# Shaping a nanobody against a Chitinophagaceae HTH domain-containing protein

The target, an HTH domain-containing protein: MTTDIFDRIKRIDRLIQTKGTGTAGELAEKLCISRAQTYEYLNLMKDFGAPIKYCKYRQSYYYEEEGSFITSFINKRVLAERI

The starting nanobody: QVQLVESGGGLVQAGGSLRLSCAASGRTFNDYTMGWFRQAQGKEREFVATITGFLRITYYTNSVKGRFTISRDDATNTVYLQMNSLKPEDTAIYYCAAFGPETSRAERRPENVDYWGQGTQVTVSS

Here is the predicted structure of the unmutated complex.
Amino acid sequence: MTTDIFDRIKRIDRLIQTKGTGTAGELAEKLCISRAQTYEYLNLMKDFGAPIKYCKYRQSYYYEEEGSFITSFINKRVLAERI
Amino acid sequence: QVQLVESGGGLVQAGGSLRLSCAASGRTFNDYTMGWFRQAQGKEREFVATITGFLRITYYTNSVKGRFTISRDDATNTVYLQMNSLKPEDTAIYYCAAFGPETSRAERRPENVDYWGQGTQVTVSS
Repeated sequence: MTTDIFDRIKRIDRLIQTKGTGTAGELAEKLCISRAQTYEYLNLMKDFGAPIKYCKYRQSYYYEEEGSFITSFINKRVLAERI
Repeated sequence: QVQLVESGGGLVQAGGSLRLSCAASGRTFNDYTMGWFRQAQGKEREFVATITGFLRITYYTNSVKGRFTISRDDATNTVYLQMNSLKPEDTAIYYCAAFGPETSRAERRPENVDYWGQGTQVTVSS
């Protein structure tokens, strides 16, 4: 169950990066979970700092700022050097 | 339509414990993020704790961390607040609250609550 949470977050991250999520309902269908569950994942990602927004014209979630949600530990020195 | 009814409040000595209950009526309890707020006399209603409906992610205000535990039982549509090591500063009316699933952590403020209970008084004597 814990592994499923991180695997699902990785999939949502890729769909948001490629602007392929669809609406909350369509994303829920892609993930085989409910709309309510989908909102919980999106909100969890926002809690970790992901700048998730929804675009009505594209009918997709997207990141307001370029970046990626990474589910592994990242050393602050490594992150700062890449920016 | 959701109705929330709190119980379990009362008078307790400092260092004691109480368990608050919030019985929810209506459909879709599982979809809501449930929480507790409190309001001391002369102060604004403040956040205490929330628990999400599916992932069961919990958040607590700093002053209650390690002392209070929020939980939920979807079979009985009930939310609990276990309050241990109570202090006089915990004296307040405690309100059960429900947020829709789309409400993020930053949006869990009194003005965004979908449903409130009537409140239950907790008084902690020194």

The target site is helical, with nonpolar Ile5, Ala36 and Leu44, aromatic Tyr39 and Tyr41, polar Gln37 and Asn43, and charged Arg8, Glu40, Lys46 and Asp47. Numbering runs sequentially along each chain, without an antibody scheme.

All structures and effects here come from computation, not experiment. Each variant mutates the working design, the best nanobody so far.

## 1. E102G/R105L

In the nanobody's CDR3 loop, Glu102 rests against target Tyr39 and Arg105 against target Asp47. What does removing both charges do?

Prediction: Computed affinity falls, and no reliable pose emerges. Glycine may cost packing and loosen the loop.

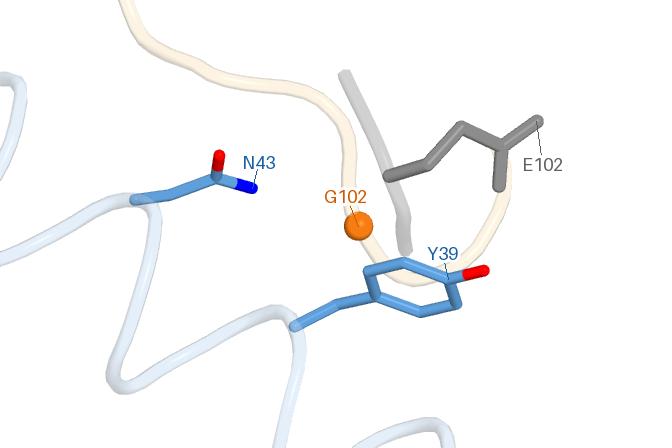
E102G near target Tyr39 and Asn43, with the old side chain gray, the new orange and target residues blue. Throughout, dashed lines are the polar contacts of just the one model drawn; some don't hold up in repeat predictions, and the text doesn't count them.

## 2. T52D

Thr52 in CDR2 hydrogen-bonds to target Glu40. Can aspartate take its place?

Prediction: The calculation disfavors it and cannot place the nanobody confidently. Aspartate lacks threonine's donor hydroxyl and probably repels the glutamate.

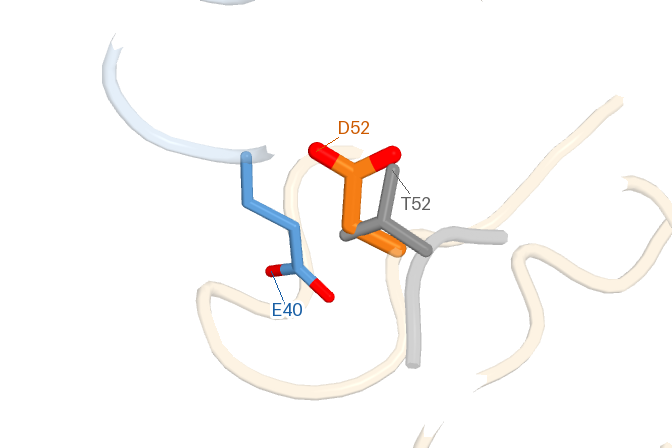
T52D beside target Glu40.

## 3. F54L

Phe54 in CDR2 lies against target Gln37 and Glu40, its backbone hydrogen-bonding to the latter. How does leucine compare?

Prediction: This is a poorer predicted binder, with an uncertain pose. A flat ring may cover this surface better than a smaller, branched side chain.

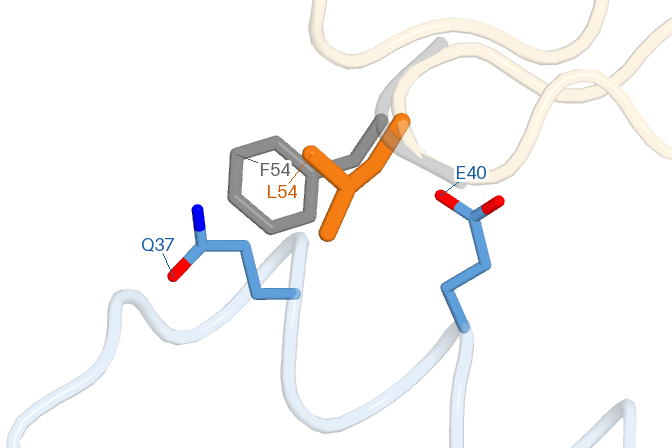
F54L with target Gln37 and Glu40.

## 4. E102R/S104T/R105K

Nanobody Glu102 meets target Tyr39, Ser104 grazes Asn43, and Arg105 meets Asp47. What follows from a charge reversal and two conservative swaps?

Prediction: Predicted affinity falls. Without a dependable structure, contacts cannot show which mutation matters.

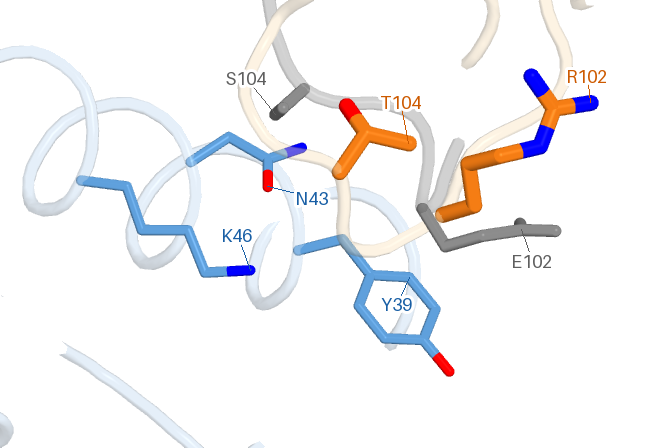
E102R/S104T near target Tyr39, Asn43 and Lys46.

## 5. T52K/P101L/R105Y

Nanobody Pro101 touches target Ala36 and bonds through its backbone to Asn43, while Thr52 and Arg105 engage target Glu40 and Asp47. What if all three change?

Prediction: The variant is disfavored by the calculation, its placement unresolved. Lysine complements Glu40 in charge but may be too long here.

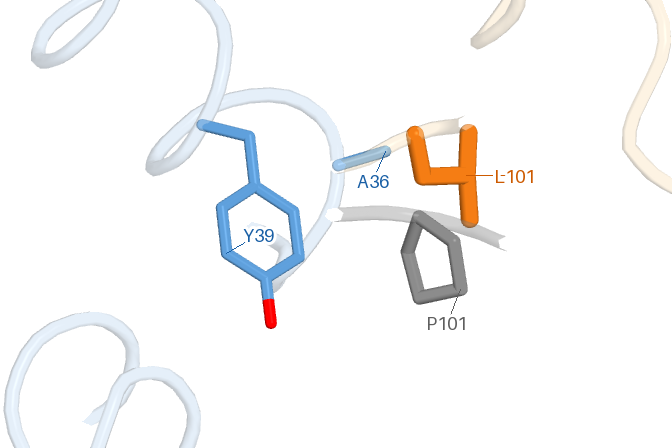
P101L beside target Ala36 and Tyr39.

## 6. S104H

Still in the starting nanobody, Ser104 only brushes target Asn43. What does a larger polar side chain do?

Prediction: Predicted affinity rises, and S104H enters the working design. His104 lies against target Asn43 and Lys46 and hydrogen-bonds to Asp47, which also gains a salt bridge from nanobody Arg105. The imidazole ring apparently spans a gap that serine cannot, supplying both packing and a polar partner.

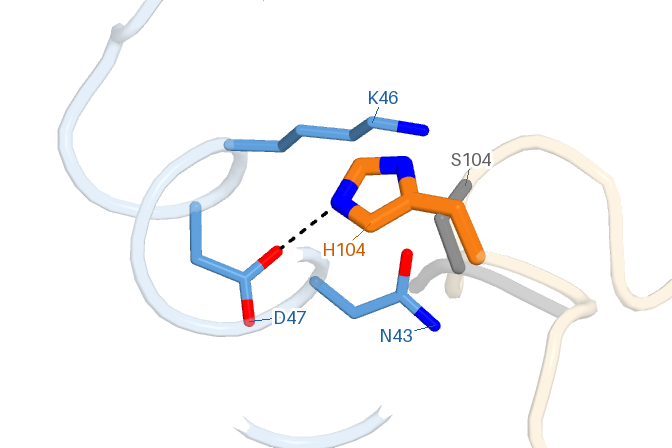
S104H with target Asn43, Lys46 and Asp47.

## 7. T52I/F54W

Nanobody Thr52 and the Phe54 backbone bond to target Glu40, and the ring now contacts target Gln37 and Tyr41. How does more hydrophobic bulk fare?

Prediction: Computed affinity drops sharply, leaving no trustworthy pose. Isoleucine removes a hydroxyl, and tryptophan may crowd the helix.

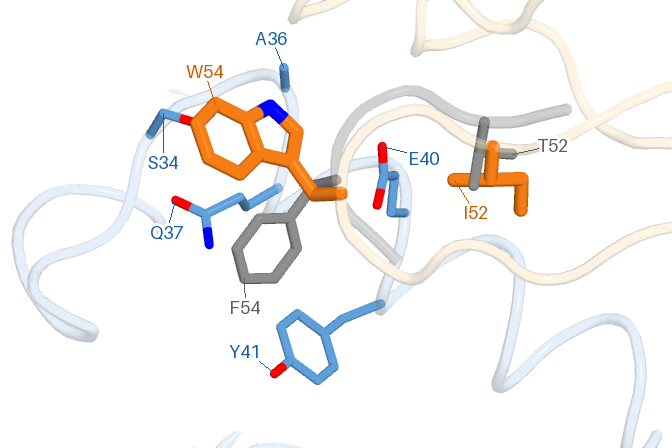
T52I/F54W among target Ser34, Ala36, Gln37, Glu40 and Tyr41.

## 8. F54Y/L55F

Nanobody Phe54 contacts target Gln37 and Tyr41, while Leu55 sits among target Ile5, Glu40, Tyr41 and Leu44. What if one gains a hydroxyl and the other a ring?

Prediction: The calculation favors the pair, and both carry forward. Tyr54 adds packing against target Glu40, Phe55 keeps leucine's partners, and both backbones still bond to Glu40. Nanobody Ile57 loses its packing with target Leu44, and Glu102 its backbone bond to Asn43. Phenylalanine may fill the largely nonpolar patch more fully, though neither mutation is tested alone.

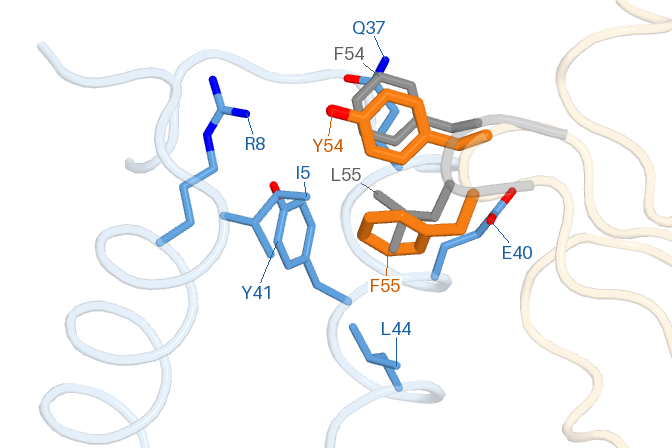
F54Y/L55F with target Ile5, Arg8, Gln37, Glu40, Tyr41 and Leu44.

## 9. P101A

Nanobody Pro101 now touches target Ala36 and Tyr39, with a backbone bond to Asn43. Does its ring matter?

Prediction: Predicted affinity is about unchanged, so proline stays. Alanine loses Tyr39 but keeps the other contacts, which appear sufficient.

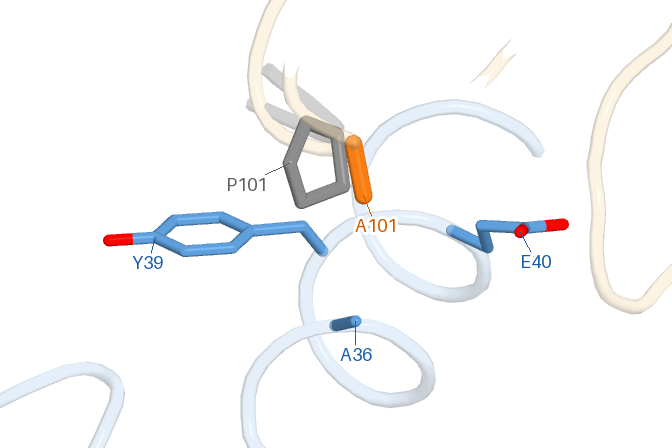
P101A near target Ala36, Tyr39 and Glu40.

## 10. Y54T/I57Y/T103Q

Nanobody Tyr54 covers target Gln37, Glu40 and Tyr41, whereas Ile57 and Thr103 skim target Leu44 and Asn43. What happens when bulk shifts outward?

Prediction: A far poorer predicted binder results, without a credible pose. Larger peripheral residues may not compensate for the missing central ring.

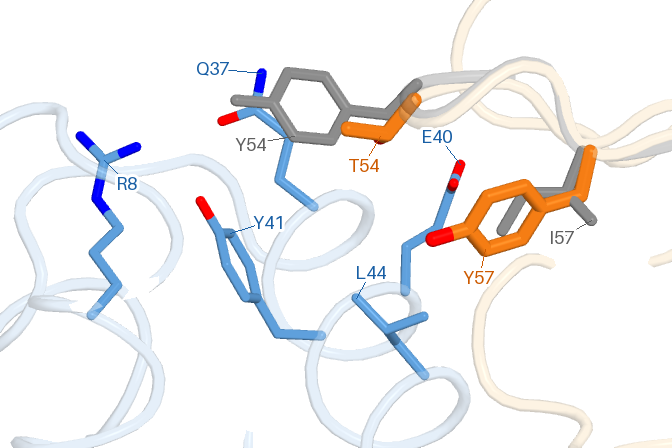
Y54T/I57Y laid onto the earlier pose, near target Gln37, Glu40, Tyr41 and Leu44.

## 11. Y54R/F55W

Nanobody Tyr54 and Phe55 share target Glu40 and Tyr41. Do arginine and tryptophan suit these acidic and aromatic partners?

Prediction: The calculation strongly disfavors them and finds no convincing arrangement. Shape may count for more here than complementary charge.

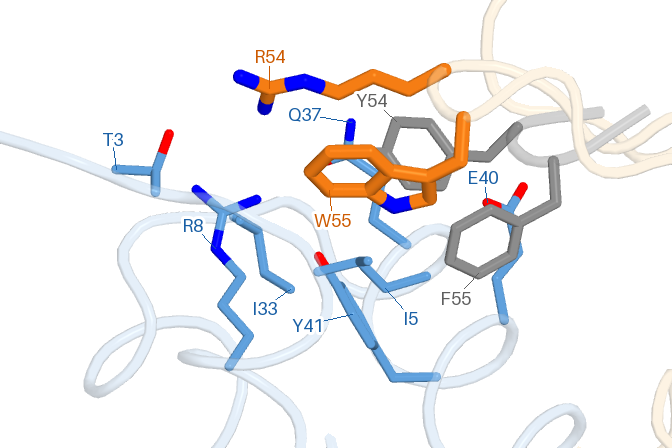
Y54R/F55W near target Ile5, Arg8, Gln37, Glu40 and Tyr41.

## 12. T52R/G53E/Y54S

Nanobody Thr52 and the backbones of Gly53 and Tyr54 all hydrogen-bond to target Glu40. What does rewriting this stretch do?

Prediction: Modelled affinity falls steeply, and the pose is unreliable. The mutations probably disrupt the cradle around Glu40 while putting another acid beside it.

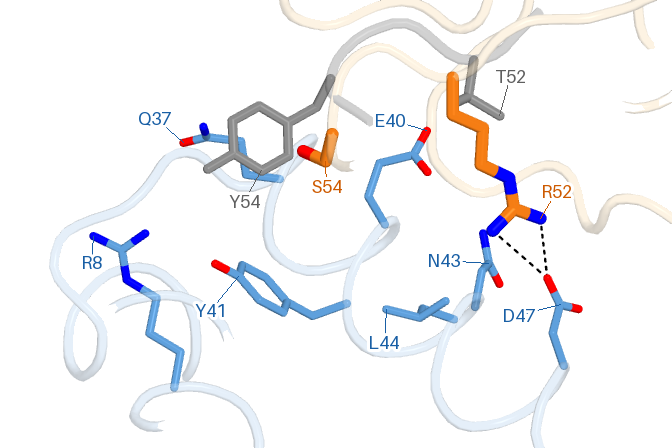
T52R/Y54S near target Gln37, Glu40, Tyr41, Leu44 and Asp47.

## 13. F55Y/E102M

Nanobody Phe55 contacts target Ile5, Glu40, Tyr41 and Leu44, and Glu102 contacts target Tyr39. What if the first becomes more polar and the second less?

Prediction: This is a much poorer predicted binder, with no secure placement. Burying a hydroxyl could be costly, but methionine may contribute too.

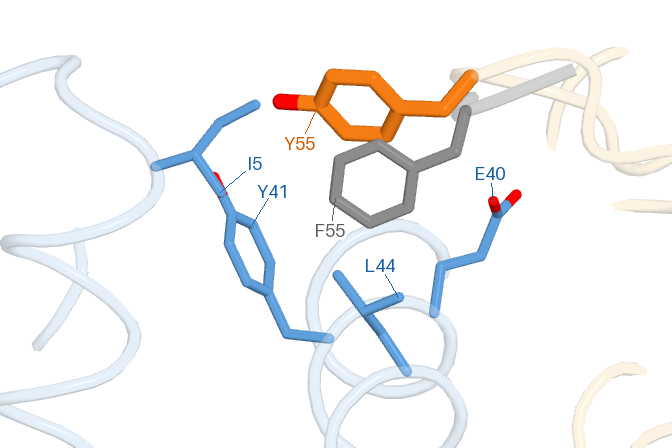
F55Y laid onto the earlier pose, with target Ile5, Glu40, Tyr41 and Leu44.

## 14. D31E/P101A

Asp31 in CDR1 and Pro101 in CDR3 both touch target Ala36. What comes of lengthening one and trimming the other?

Prediction: The calculation is essentially indifferent, and neither is kept. Both still reach Ala36, while nanobody Ala101 loses target Tyr39 and Arg105 adds packing against Asp47.

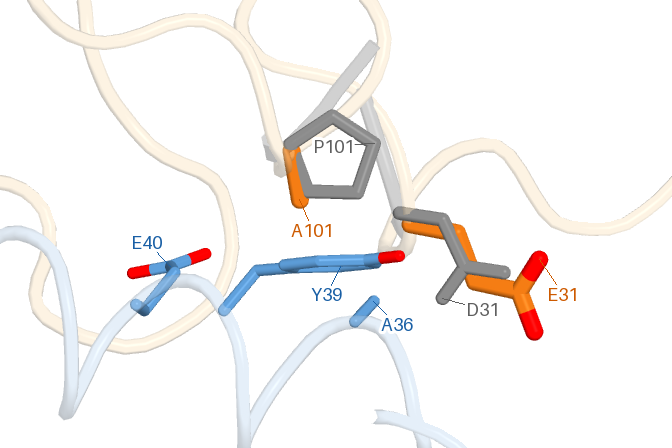
D31E/P101A with target Ala36, Tyr39 and Glu40.

## 15. P101A/T103M

Nanobody Pro101 meets target Ala36, Tyr39 and Asn43, while Thr103 scarcely reaches Asn43. How do alanine and methionine fare?

Prediction: Computed affinity holds roughly level, and the working design stands. Alanine retains proline's contacts here, and methionine's length finds no new partner.

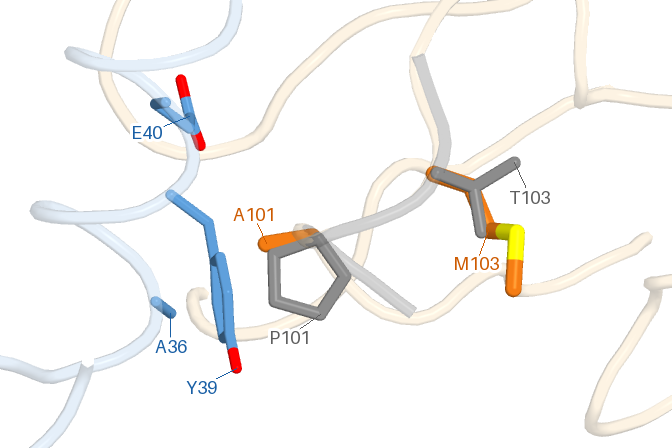
P101A/T103M near target Ala36, Tyr39 and Glu40.

## 16. Y54F/P101V/E102D

Nanobody Tyr54 lies on target Gln37, Glu40 and Tyr41, and Pro101 and Glu102 share target Tyr39. What do three modest substitutions add up to?

Prediction: Predicted affinity plunges. No dependable pose is available to explain why, but chemical similarity evidently does not guarantee a similar result.

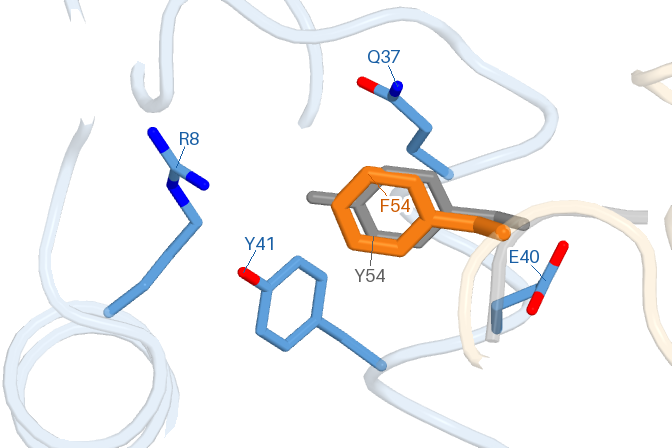
Y54F with target Arg8, Gln37, Glu40 and Tyr41.

## 17. Y54F/F55L/T103G

Nanobody Tyr54 and Phe55 press on target Glu40 and Tyr41, and Thr103 grazes target Asn43. What if the first two revert and the third becomes glycine?

Prediction: The variant is heavily disfavored by the calculation. Phe54 loses target Tyr41, and Leu55 loses target Leu44, which nanobody Ile57 picks up. Gly103 gains a backbone bond to target Asn43, but nanobody Pro101 loses its own, along with its Tyr39 contact. Thinner CDR2 packing and a looser CDR3 could both contribute.

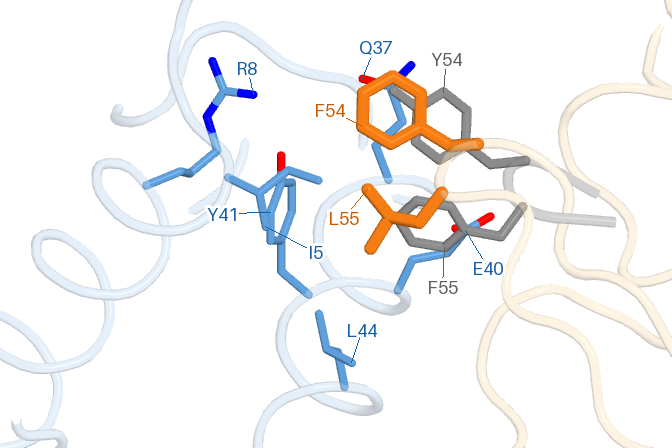
Y54F/F55L among target Ile5, Arg8, Gln37, Glu40, Tyr41 and Leu44.

## 18. N30S/P101A/R108Y

Nanobody Asn30 and Arg108 have no consistent target contact, while Pro101 meets target Ala36, Tyr39 and Asn43. What does changing them together do?

Prediction: This better predicted binder becomes the working design. Ala101 gives up target Tyr39, and nanobody Thr103 gains a backbone bond to target Asn43. Since P101A alone is neutral, Ser30 or Tyr108 may act indirectly. Neither steadily touches the target, so contacts leave the cause unclear.

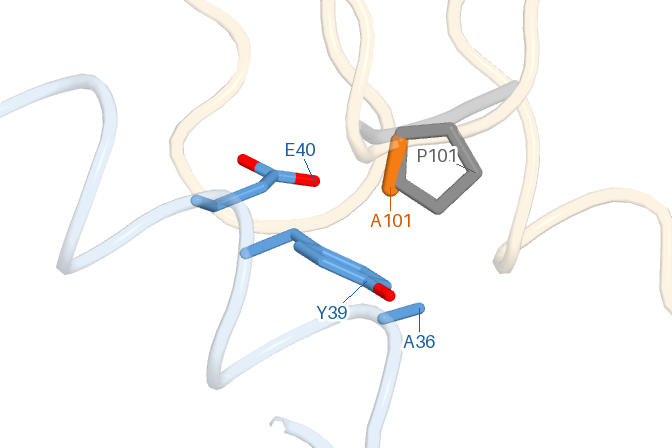
P101A beside target Ala36, Tyr39 and Glu40.

## 19. F55W

Nanobody Phe55 nestles among target Ile5, Glu40, Tyr41 and Leu44. How does this patch receive a larger ring?

Prediction: Computed affinity falls sharply, so phenylalanine stays. Trp55 keeps the backbone bond to target Glu40 but loses Leu44, and neighboring Tyr54 loses target Tyr41. The indole probably fits poorly enough to disturb both positions.

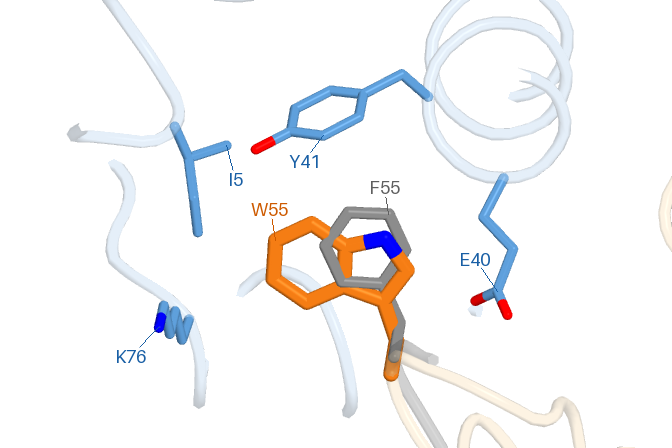
F55W, with the old binder laid onto the new pose, near target Ile5, Glu40, Tyr41 and Lys76.

## What this target wants

The best design carries N30S/F54Y/L55F/P101A/S104H/R108Y: QVQLVESGGGLVQAGGSLRLSCAASGRTFSDYTMGWFRQAQGKEREFVATITGYFRITYYTNSVKGRFTISRDDATNTVYLQMNSLKPEDTAIYYCAAFGAETHRAEYRPENVDYWGQGTQVTVSS

It is a far better predicted binder than the start, with an interface modelled at moderate confidence.

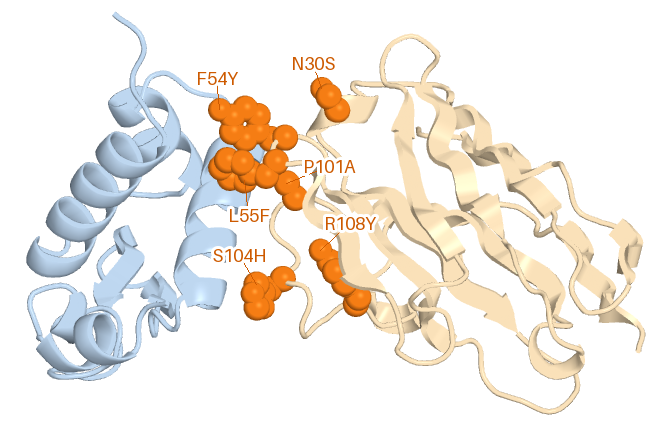
The final complex, with the target pale blue, the nanobody pale orange and mutated side chains as orange spheres.

In CDR2, the predictions favor surrounding target Glu40 with hydrogen bonds from the small hydroxyl side chain of Thr52 and the backbones of Gly53, Tyr54 and Phe55. They prefer tyrosine at 54, over target Gln37 and Tyr41, paired with phenylalanine at 55, reaching target Ile5 and Leu44.

In CDR3, they favor backbone bonds to target Asn43, with His104 and Arg105 engaging target Asp47. Position 101 accepts proline or alanine. Every variant replacing nanobody Glu102, which rests on target Tyr39, fares worse, although none isolates it.

The clearest things to avoid in the nanobody, by these predictions, are aspartate at 52, leucine at 54 and tryptophan at 55, followed by combinations that remove Thr52 or the ring at 54.